# Side-chain swaps in a nanobody against a Tle cognate immunity protein

The target is the Tle cognate immunity protein 4 C-terminal domain-containing protein from Alphaproteobacteria.

Target sequence, possibly a single domain: MSYWTKLIIDDVNLSLTHLEPFSFECLARDGAAPAAISVRFNDHCFTKALDPEQHSPEDLIRPSYAARTERRVFCRIRYELSFRLPDIIRTLGSKRIASTREGNLVRLELDNGETYAVFFTLRRKGRDHADLFVVSAYPLAPGKKPADTGDMKFDLALAKILRGEKAKFPPRR

Starting nanobody, numbered sequentially along the chain: QVQLVESGGALVQPGGSLRLSCAASGFTVSSYVMRWYRQAPGKEREWVAGMVPGGGYTSYEDSVKGRFTISRDDARNTVYLQMNSLKPEDTAVYYCNVFLLRDYWGQGTQVTVSS

Predicted structure:
């Protein structure tokens, strides 16, 4: 059974296969063995909030079978960028992440000077198992960046979560 | 002007192989997500494979994983779809696609896999 419902936009069945849940292994800092990380994506990775000035109720989509209360419409720009997400997530073990009010943040610089911002949560699921939920992903204008409270390497954040600690970053000034 | 021209479609026997080409002009294939779609008669056009800029990640529809490979030749500004272990269910018109503020499609190339 597919995680996503069929997405038909302008008579084209657009694939969401790249956003199917997956798992990968990552060695936490000072860990004896790799931890499994189960990854899921929010539909915010390819939708935006309904804007009554631009959209009608007929534009609403429900891309998964899970119930939700938010009113969302398809966002082609976010969808196009979302194809980068599996690689960004699978390579987190080598990256630094930041803490923001919207969650942990990893960034990718785009050729047009925009920054692709990827917000995610990380939660302990078991002794050597964490859940990673990609809450949203979208481009930021050149020079714009989210306020953050600092950064750390992902493997350290993972180690903290697996120990039952919060991966809370030191406050910035 | 953006153009996509598919070629390489043919009649093949089940189990056979075929390589499709998508010659692109008006943009650089390595800078955009490049995709193959296919459409069987009376069916919706469906995604088959995609390749991100820089070539770091490729993705495939479940029914073609392990059989089809998307690739790119930057010097020729051309995208390929290598199709192996072809089945009658793969019979369709195959389209190359890019999105640059709107979707661009080629004219398509017919692949027929006889049972």
């Amino acid at each position: 059974m597919s995680y996503w419902t069929k997405l038909i936009i302008d008579d084209v069945n657009l694939s969401l296969t790249h956003l199917e849940p997956f798992s990968f292994e990552c060695l936490a800092r000072d860990g004896a063995a790799p931890a499994a990380i189960s990854v899921r994506f929010n539909d915010h990775c390819f939708t935006k909030a309904l804007d009554p000035e631009q959209h009608s109720p007929e534009d609403l989509i429900r891309p998964s079978y899970a119930a939700r209360t938010e009113r969302r419409v398809f966002c082609r720009i976010r969808y196009e960028l979302s194809f980068r997400l599996p690689d960004i997530i699978r390579t987190l073990g080598s990256k630094r992440i930041a803490s923001t009010r919207e969650g942990n943040l990893v960034r990718l610089e785009l050729d047009n000077g925009e920054t692709y911002a990827v917000f995610f949560t990380l939660r302990r699921k078991g002794r050597d198992h964490a859940d990673l939920f990609v809450v949203s992903a979208y481009p930021l204008a050149p020079g714009k960046k989210p306020a953050d409270t600092g950064d750390m390497k992902f493997d350290l954040a993972l180690a903290k979560i697996l120990r039952g600690e919060k991966a809370k970053f030191p406050p910035r000034r | 002007q953006v153009q996509l021209v598919e070629s390489g479609g043919a009649l093949v026997q089940p189990g056979g192989s075929l390589r499709l080409s998508c010659a692109a002009s008006g943009f650089t294939v390595s800078s955009y997500v490049m995709r193959w779609y296919r459409q069987a008669p009376g069916k919706e056009r469906e995604w088959v494979a995609g390749m991100v800029p820089g070539g770091g990640y490729t993705s495939y529809e479940d029914s073609v994983k392990g059989r089809f490979t998307i690739s790119r030749d930057d010097a020729r500004n051309t995208v390929y779809l290598q199709m192996n272990s072809l089945k009658p269910e793969d019979t369709a018109v195959y389209y190359c696609n890019v999105f640059l503020l709107r979707d661009y499609w080629g004219q398509g190339t017919q692949v027929t896999v006889s049972s």

All structures and effects on binding here are computed predictions, best read as informed guesses, and none has been measured.

1. The first candidate carries F99→Y in the binder's CDR3. The starting design has no reliable placement on the target, so F99 has no assigned partners. In this binder, the swap reduces predicted binding. Tyrosine adds a hydroxyl to the ring, but the placement stays uncertain and no contact explains the loss. The starting sequence remains the working design.

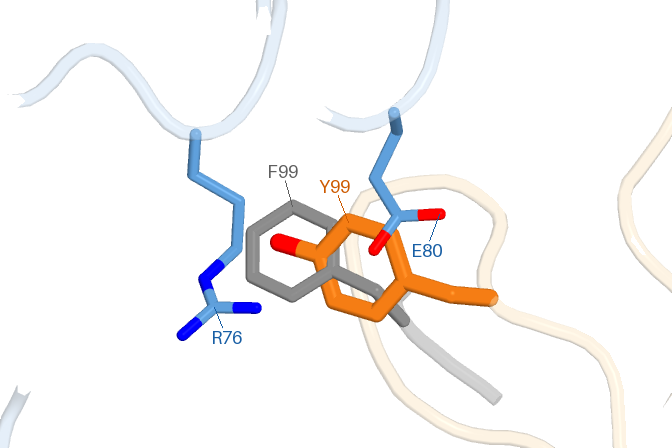
F99→Y near target R76 and E80, with the old side chain in gray, the new one in orange and the target's residues in blue. Each close-up shows one of several predicted models, with close polar atoms joined by dashes; only those that persist from model to model count as bonds in the text.

2. Y57→F removes a hydroxyl in CDR2, again from a residue whose partners are unknown. The variant shows no real gain or loss in predicted binding, and Y57 stays. Neither version settles clearly on the target, so the tie says little about the hydroxyl's role in a formed interface.

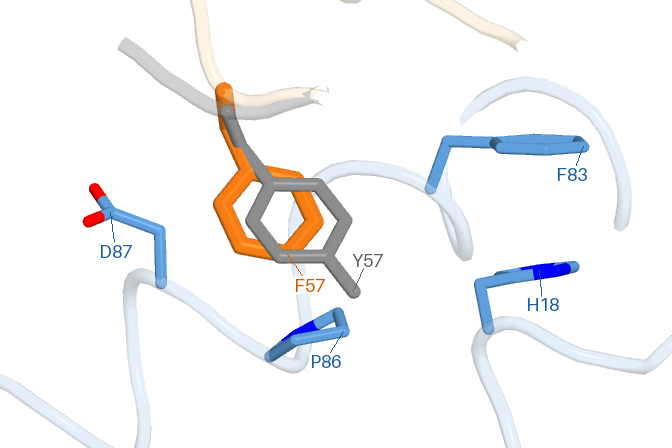
Y57→F, with target H18, F83, P86 and D87.

3. F99→W puts a larger aromatic ring in place of the CDR3 phenylalanine, which still has no defined contacts. The prediction is an improvement, and this candidate becomes the working design. The nanobody now takes a definite position, with W99 resting against target R76, I77 and E80. The broad indole probably covers this helical patch, including the carbon stems of its charged residues, better than phenylalanine or tyrosine can.

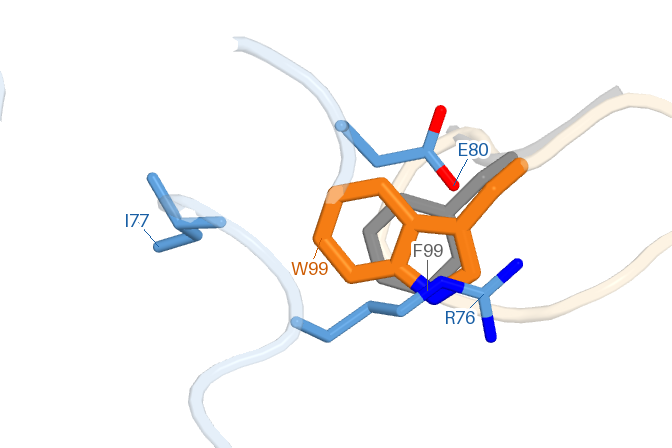
F99→W, with target R76, I77 and E80.

4. Y57→L replaces a CDR2 ring that, in the new working design, lies against target H18 and P86. In this binder, the swap lowers predicted binding and is set aside. The complex is no longer well defined. Leucine is hydrophobic but shorter and branched, so it may lack the reach and flat face that suit these target rings.

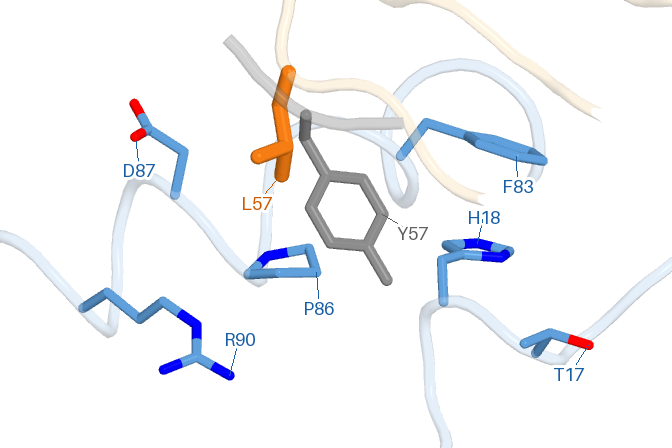
Y57→L, with target residues including H18, F83 and P86.

5. V52→Y enlarges a small CDR2 side chain that touches target F83. The variant is dropped, as it is expected to bind worse. Its position on the target is uncertain. Although pairing aromatic rings can be favorable, the likely difficulty here is that tyrosine is too big for the space valine fills.

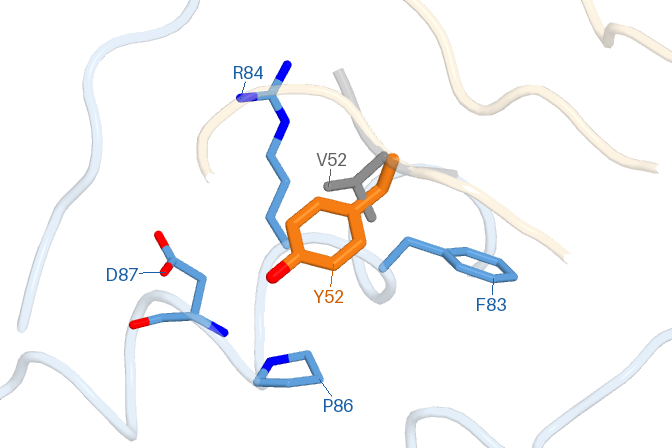
V52→Y, with target F83, R84, P86 and D87.

6. S59→K puts a long, positive side chain at a CDR2 position with no consistent target contact. The computed result is a large step back from the working design, so serine stays. No dependable complex emerges, and there is no lost serine contact to explain why. The added bulk or charge may be hard to accommodate beside the interface.

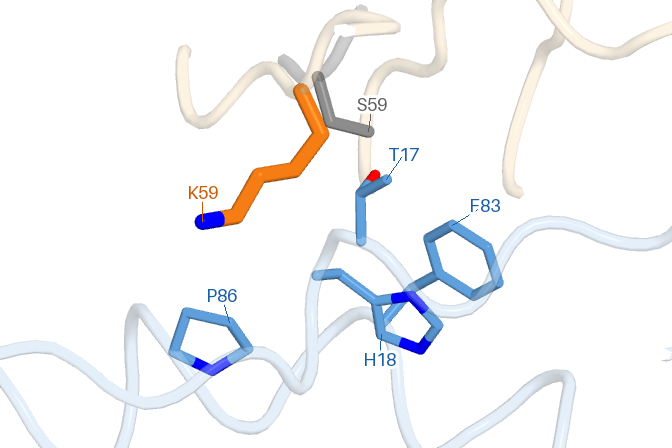
S59→K, with target T17, H18, F83 and P86.

7. W99→Q exchanges the indole lying on target R76, I77 and E80 for a flexible amide. In this binder, the swap sharply reduces predicted binding, and W99 is retained. The nanobody loses its defined placement. Glutamine can form hydrogen bonds, but it presumably cannot replace the ring's wide packing surface.

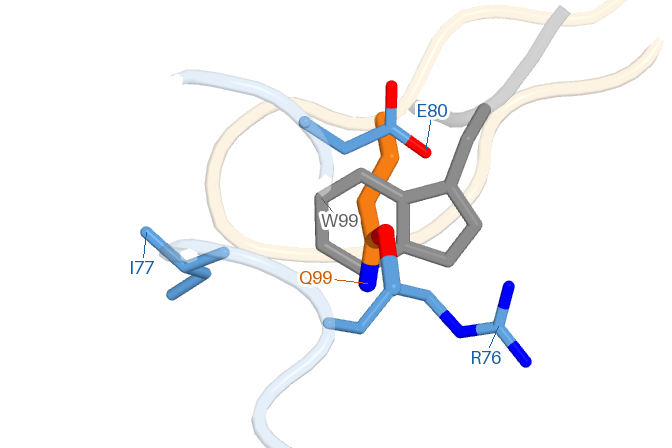
W99→Q, with target R76, I77 and E80.

8. D103→M replaces the CDR3 aspartate that forms a salt bridge with target R76. The variant is discarded, with far worse modelled binding. No clear binding arrangement remains. Neutral methionine cannot make the ion pair, which suggests that the carboxylate helps hold CDR3 against the helix.

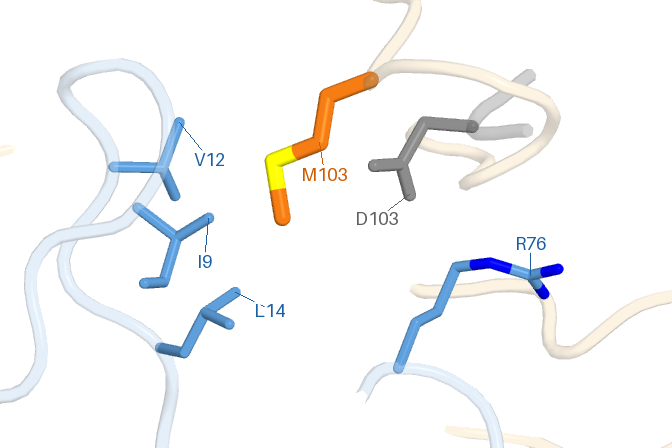
D103→M, with target I9, V12, L14 and R76.

9. V52→K brings a charge to the CDR2 site that meets target F83. Predicted binding falls far below that of the working design, which keeps its valine. The variant cannot be placed with any certainty. Burying lysine's charge would probably be costly, and together with the tyrosine result this points to a site suited to a compact, nonpolar residue.

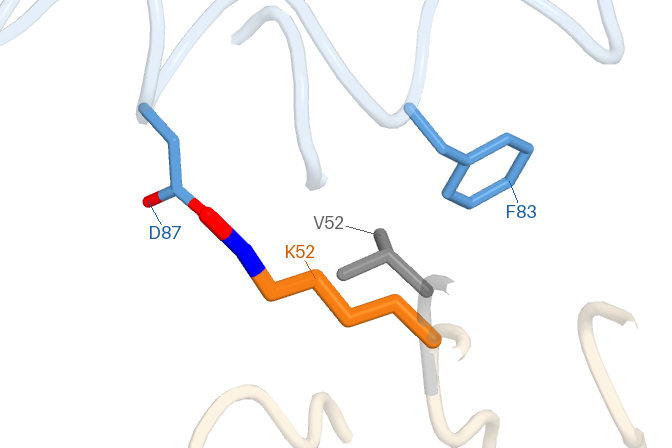
V52→K, with target F83 and D87.

10. D103→E keeps the negative charge that pairs with target R76 and lengthens the side chain by one methylene. In this binder, the swap weakens predicted binding and is not kept. The complex again becomes uncertain, though the loss is smaller than with methionine. Charge therefore seems to be only part of the requirement, with aspartate's shorter reach placing the carboxylate better.

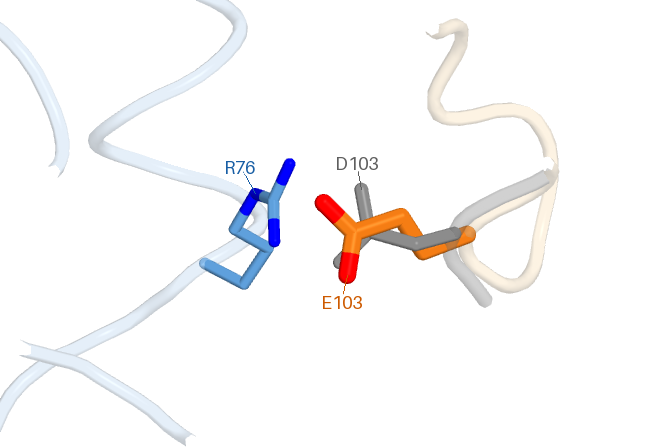
D103→E overlaid on the working design's pose, with target R76.

11. W99→D sets a short acid where the tryptophan meets target R76, I77 and E80. The prediction is a large regression, and the working design is unchanged. No trustworthy contacts can be read for the variant. Aspartate could in principle pair with target R76, but it gives up the ring's surface and may be repelled by target E80.

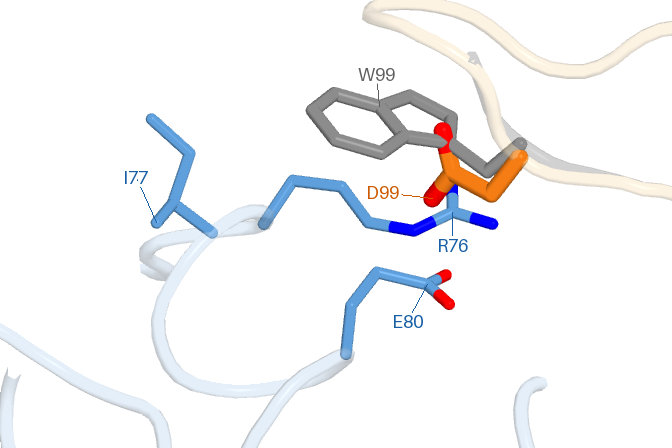
W99→D overlaid on the working design's pose, with target R76, I77 and E80.

12. V33→N introduces a polar amide in CDR1, where valine leans on target F83. The variant is expected to bind far better and is kept, so the working design now carries V33→N/F99→W. N33 hydrogen-bonds to both the backbone and the side chain of target E80. These directional bonds plausibly fix CDR1 on the helix more precisely than valine's nonpolar contact does.

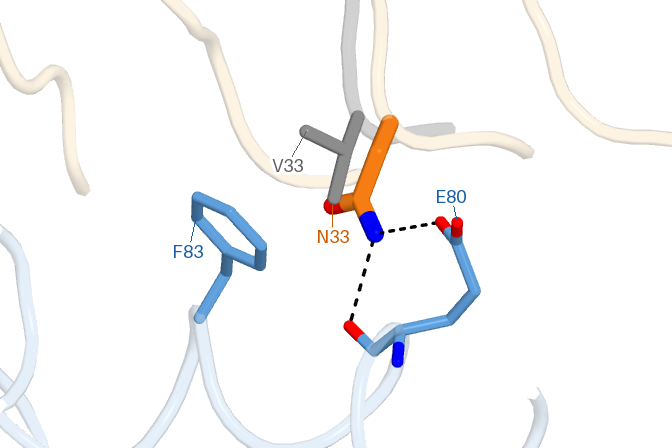
V33→N, with target E80 and F83.

13. N33→S shortens the residue bonded to target E80 while keeping it polar. In this binder, the swap greatly reduces computed binding, so asparagine stays. The nanobody no longer has a settled position. Polarity alone appears insufficient, probably because serine's hydroxyl cannot span the backbone and side chain of target E80 as the amide does.

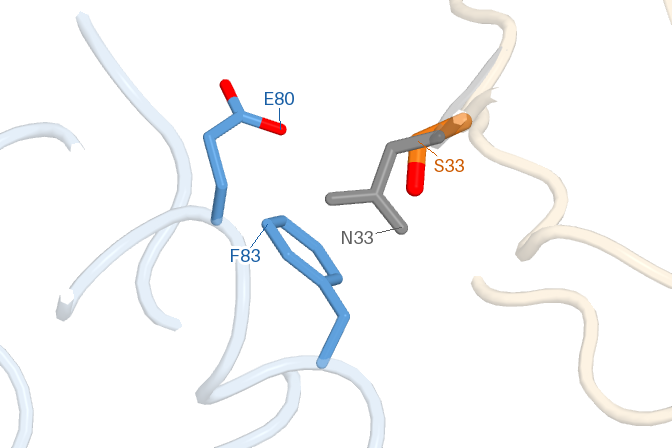
N33→S, with target E80 and F83.

14. W99→D now appears alongside N33, in a working design whose tryptophan contacts target R76 and E80. The variant is dropped, with much poorer predicted binding. As before, its placement is unresolved. The hydrogen bonds available from N33 apparently cannot make up for exchanging the indole for a small acid.

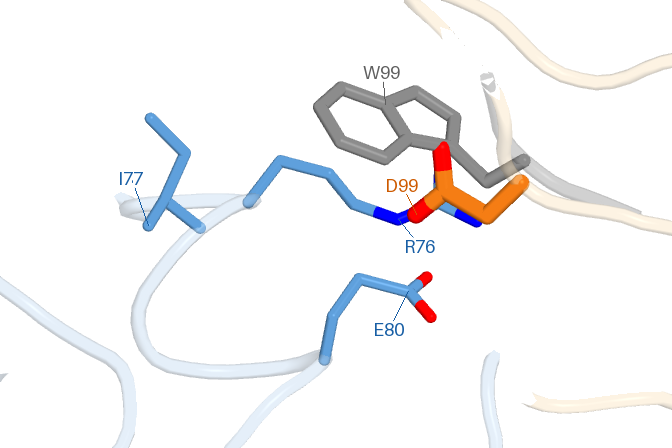
W99→D overlaid on the pose of the N33 working design, with target R76, I77 and E80.

15. W99→Q, on the same background, puts a neutral amide in place of the ring against target R76 and E80. Modelled binding drops far behind the working design, and tryptophan stays. This candidate also lacks a reliable fit. Since both the neutral and the acidic replacement fare badly on both backgrounds, loss of the large ring is the likeliest common cause.

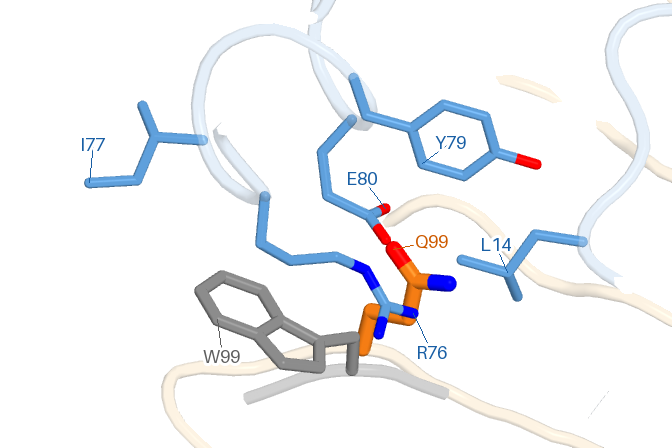
W99→Q overlaid on the pose of the N33 working design, with target residues including R76, I77 and E80.

16. R35→H alters a CDR1 arginine that forms a salt bridge with target E80 and touches target F83, while sitting close to the positive target R76. In this binder, the swap strongly boosts predicted binding and joins the working design. H35 hydrogen-bonds to target E80 and keeps the contact with F83. New framework contacts also appear: binder Y37 with target L14, binder E44 with target I8, and binder E46 with target N13. The smaller, mostly neutral histidine probably relieves repulsion from R76 and lets the framework settle closer, though this swap cannot separate the effect of size from that of charge.

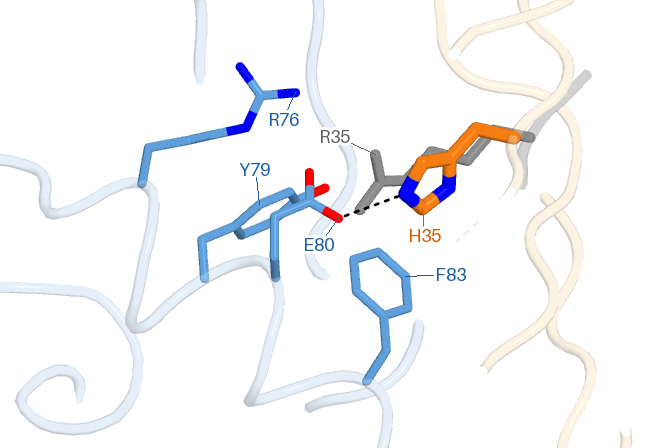
R35→H, with target R76, Y79, E80 and F83.

The best design overall is V33→N/R35→H/F99→W, which has a confidently modelled interface and is predicted to bind far better than the starting nanobody.

Final sequence: QVQLVESGGALVQPGGSLRLSCAASGFTVSSYNMHWYRQAPGKEREWVAGMVPGGGYTSYEDSVKGRFTISRDDARNTVYLQMNSLKPEDTAVYYCNVWLLRDYWGQGTQVTVSS

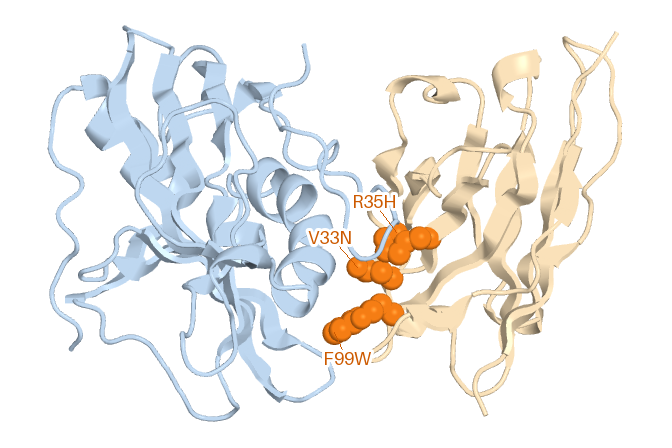
The whole final complex, with the target in pale blue, the binder in pale orange and the side chains of V33→N/R35→H/F99→W as orange spheres.

The predictions favor a binder that closely matches the target's helical surface around R76, E80 and F83. In CDR3, this means tryptophan at 99 to cover target R76, I77 and E80, and aspartate at 103 to pair with R76. In CDR1, it means asparagine at 33 and histidine at 35, both hydrogen-bonding to target E80, with the histidine also lying against F83. In CDR2, compact valine at 52 suits target F83 and R84, while the tyrosine ring at 57 meets target P86 and D87.

The modelled interface also runs along a target loop. Binder framework residues R45 and W47 make backbone-to-backbone hydrogen bonds with target N13, binder Y37 and W105 touch target V12, and binder E44 forms a salt bridge with target K6. None of these positions is varied, so their individual importance is untested.

The predictions argue against a smaller residue at binder position 99, a longer or uncharged one at 103, and a bulky or charged one at 52. They also disfavor serine or valine at 33, leucine at 57, lysine at 59, and arginine at 35, where a salt bridge to target E80 comes with a positive charge beside target R76.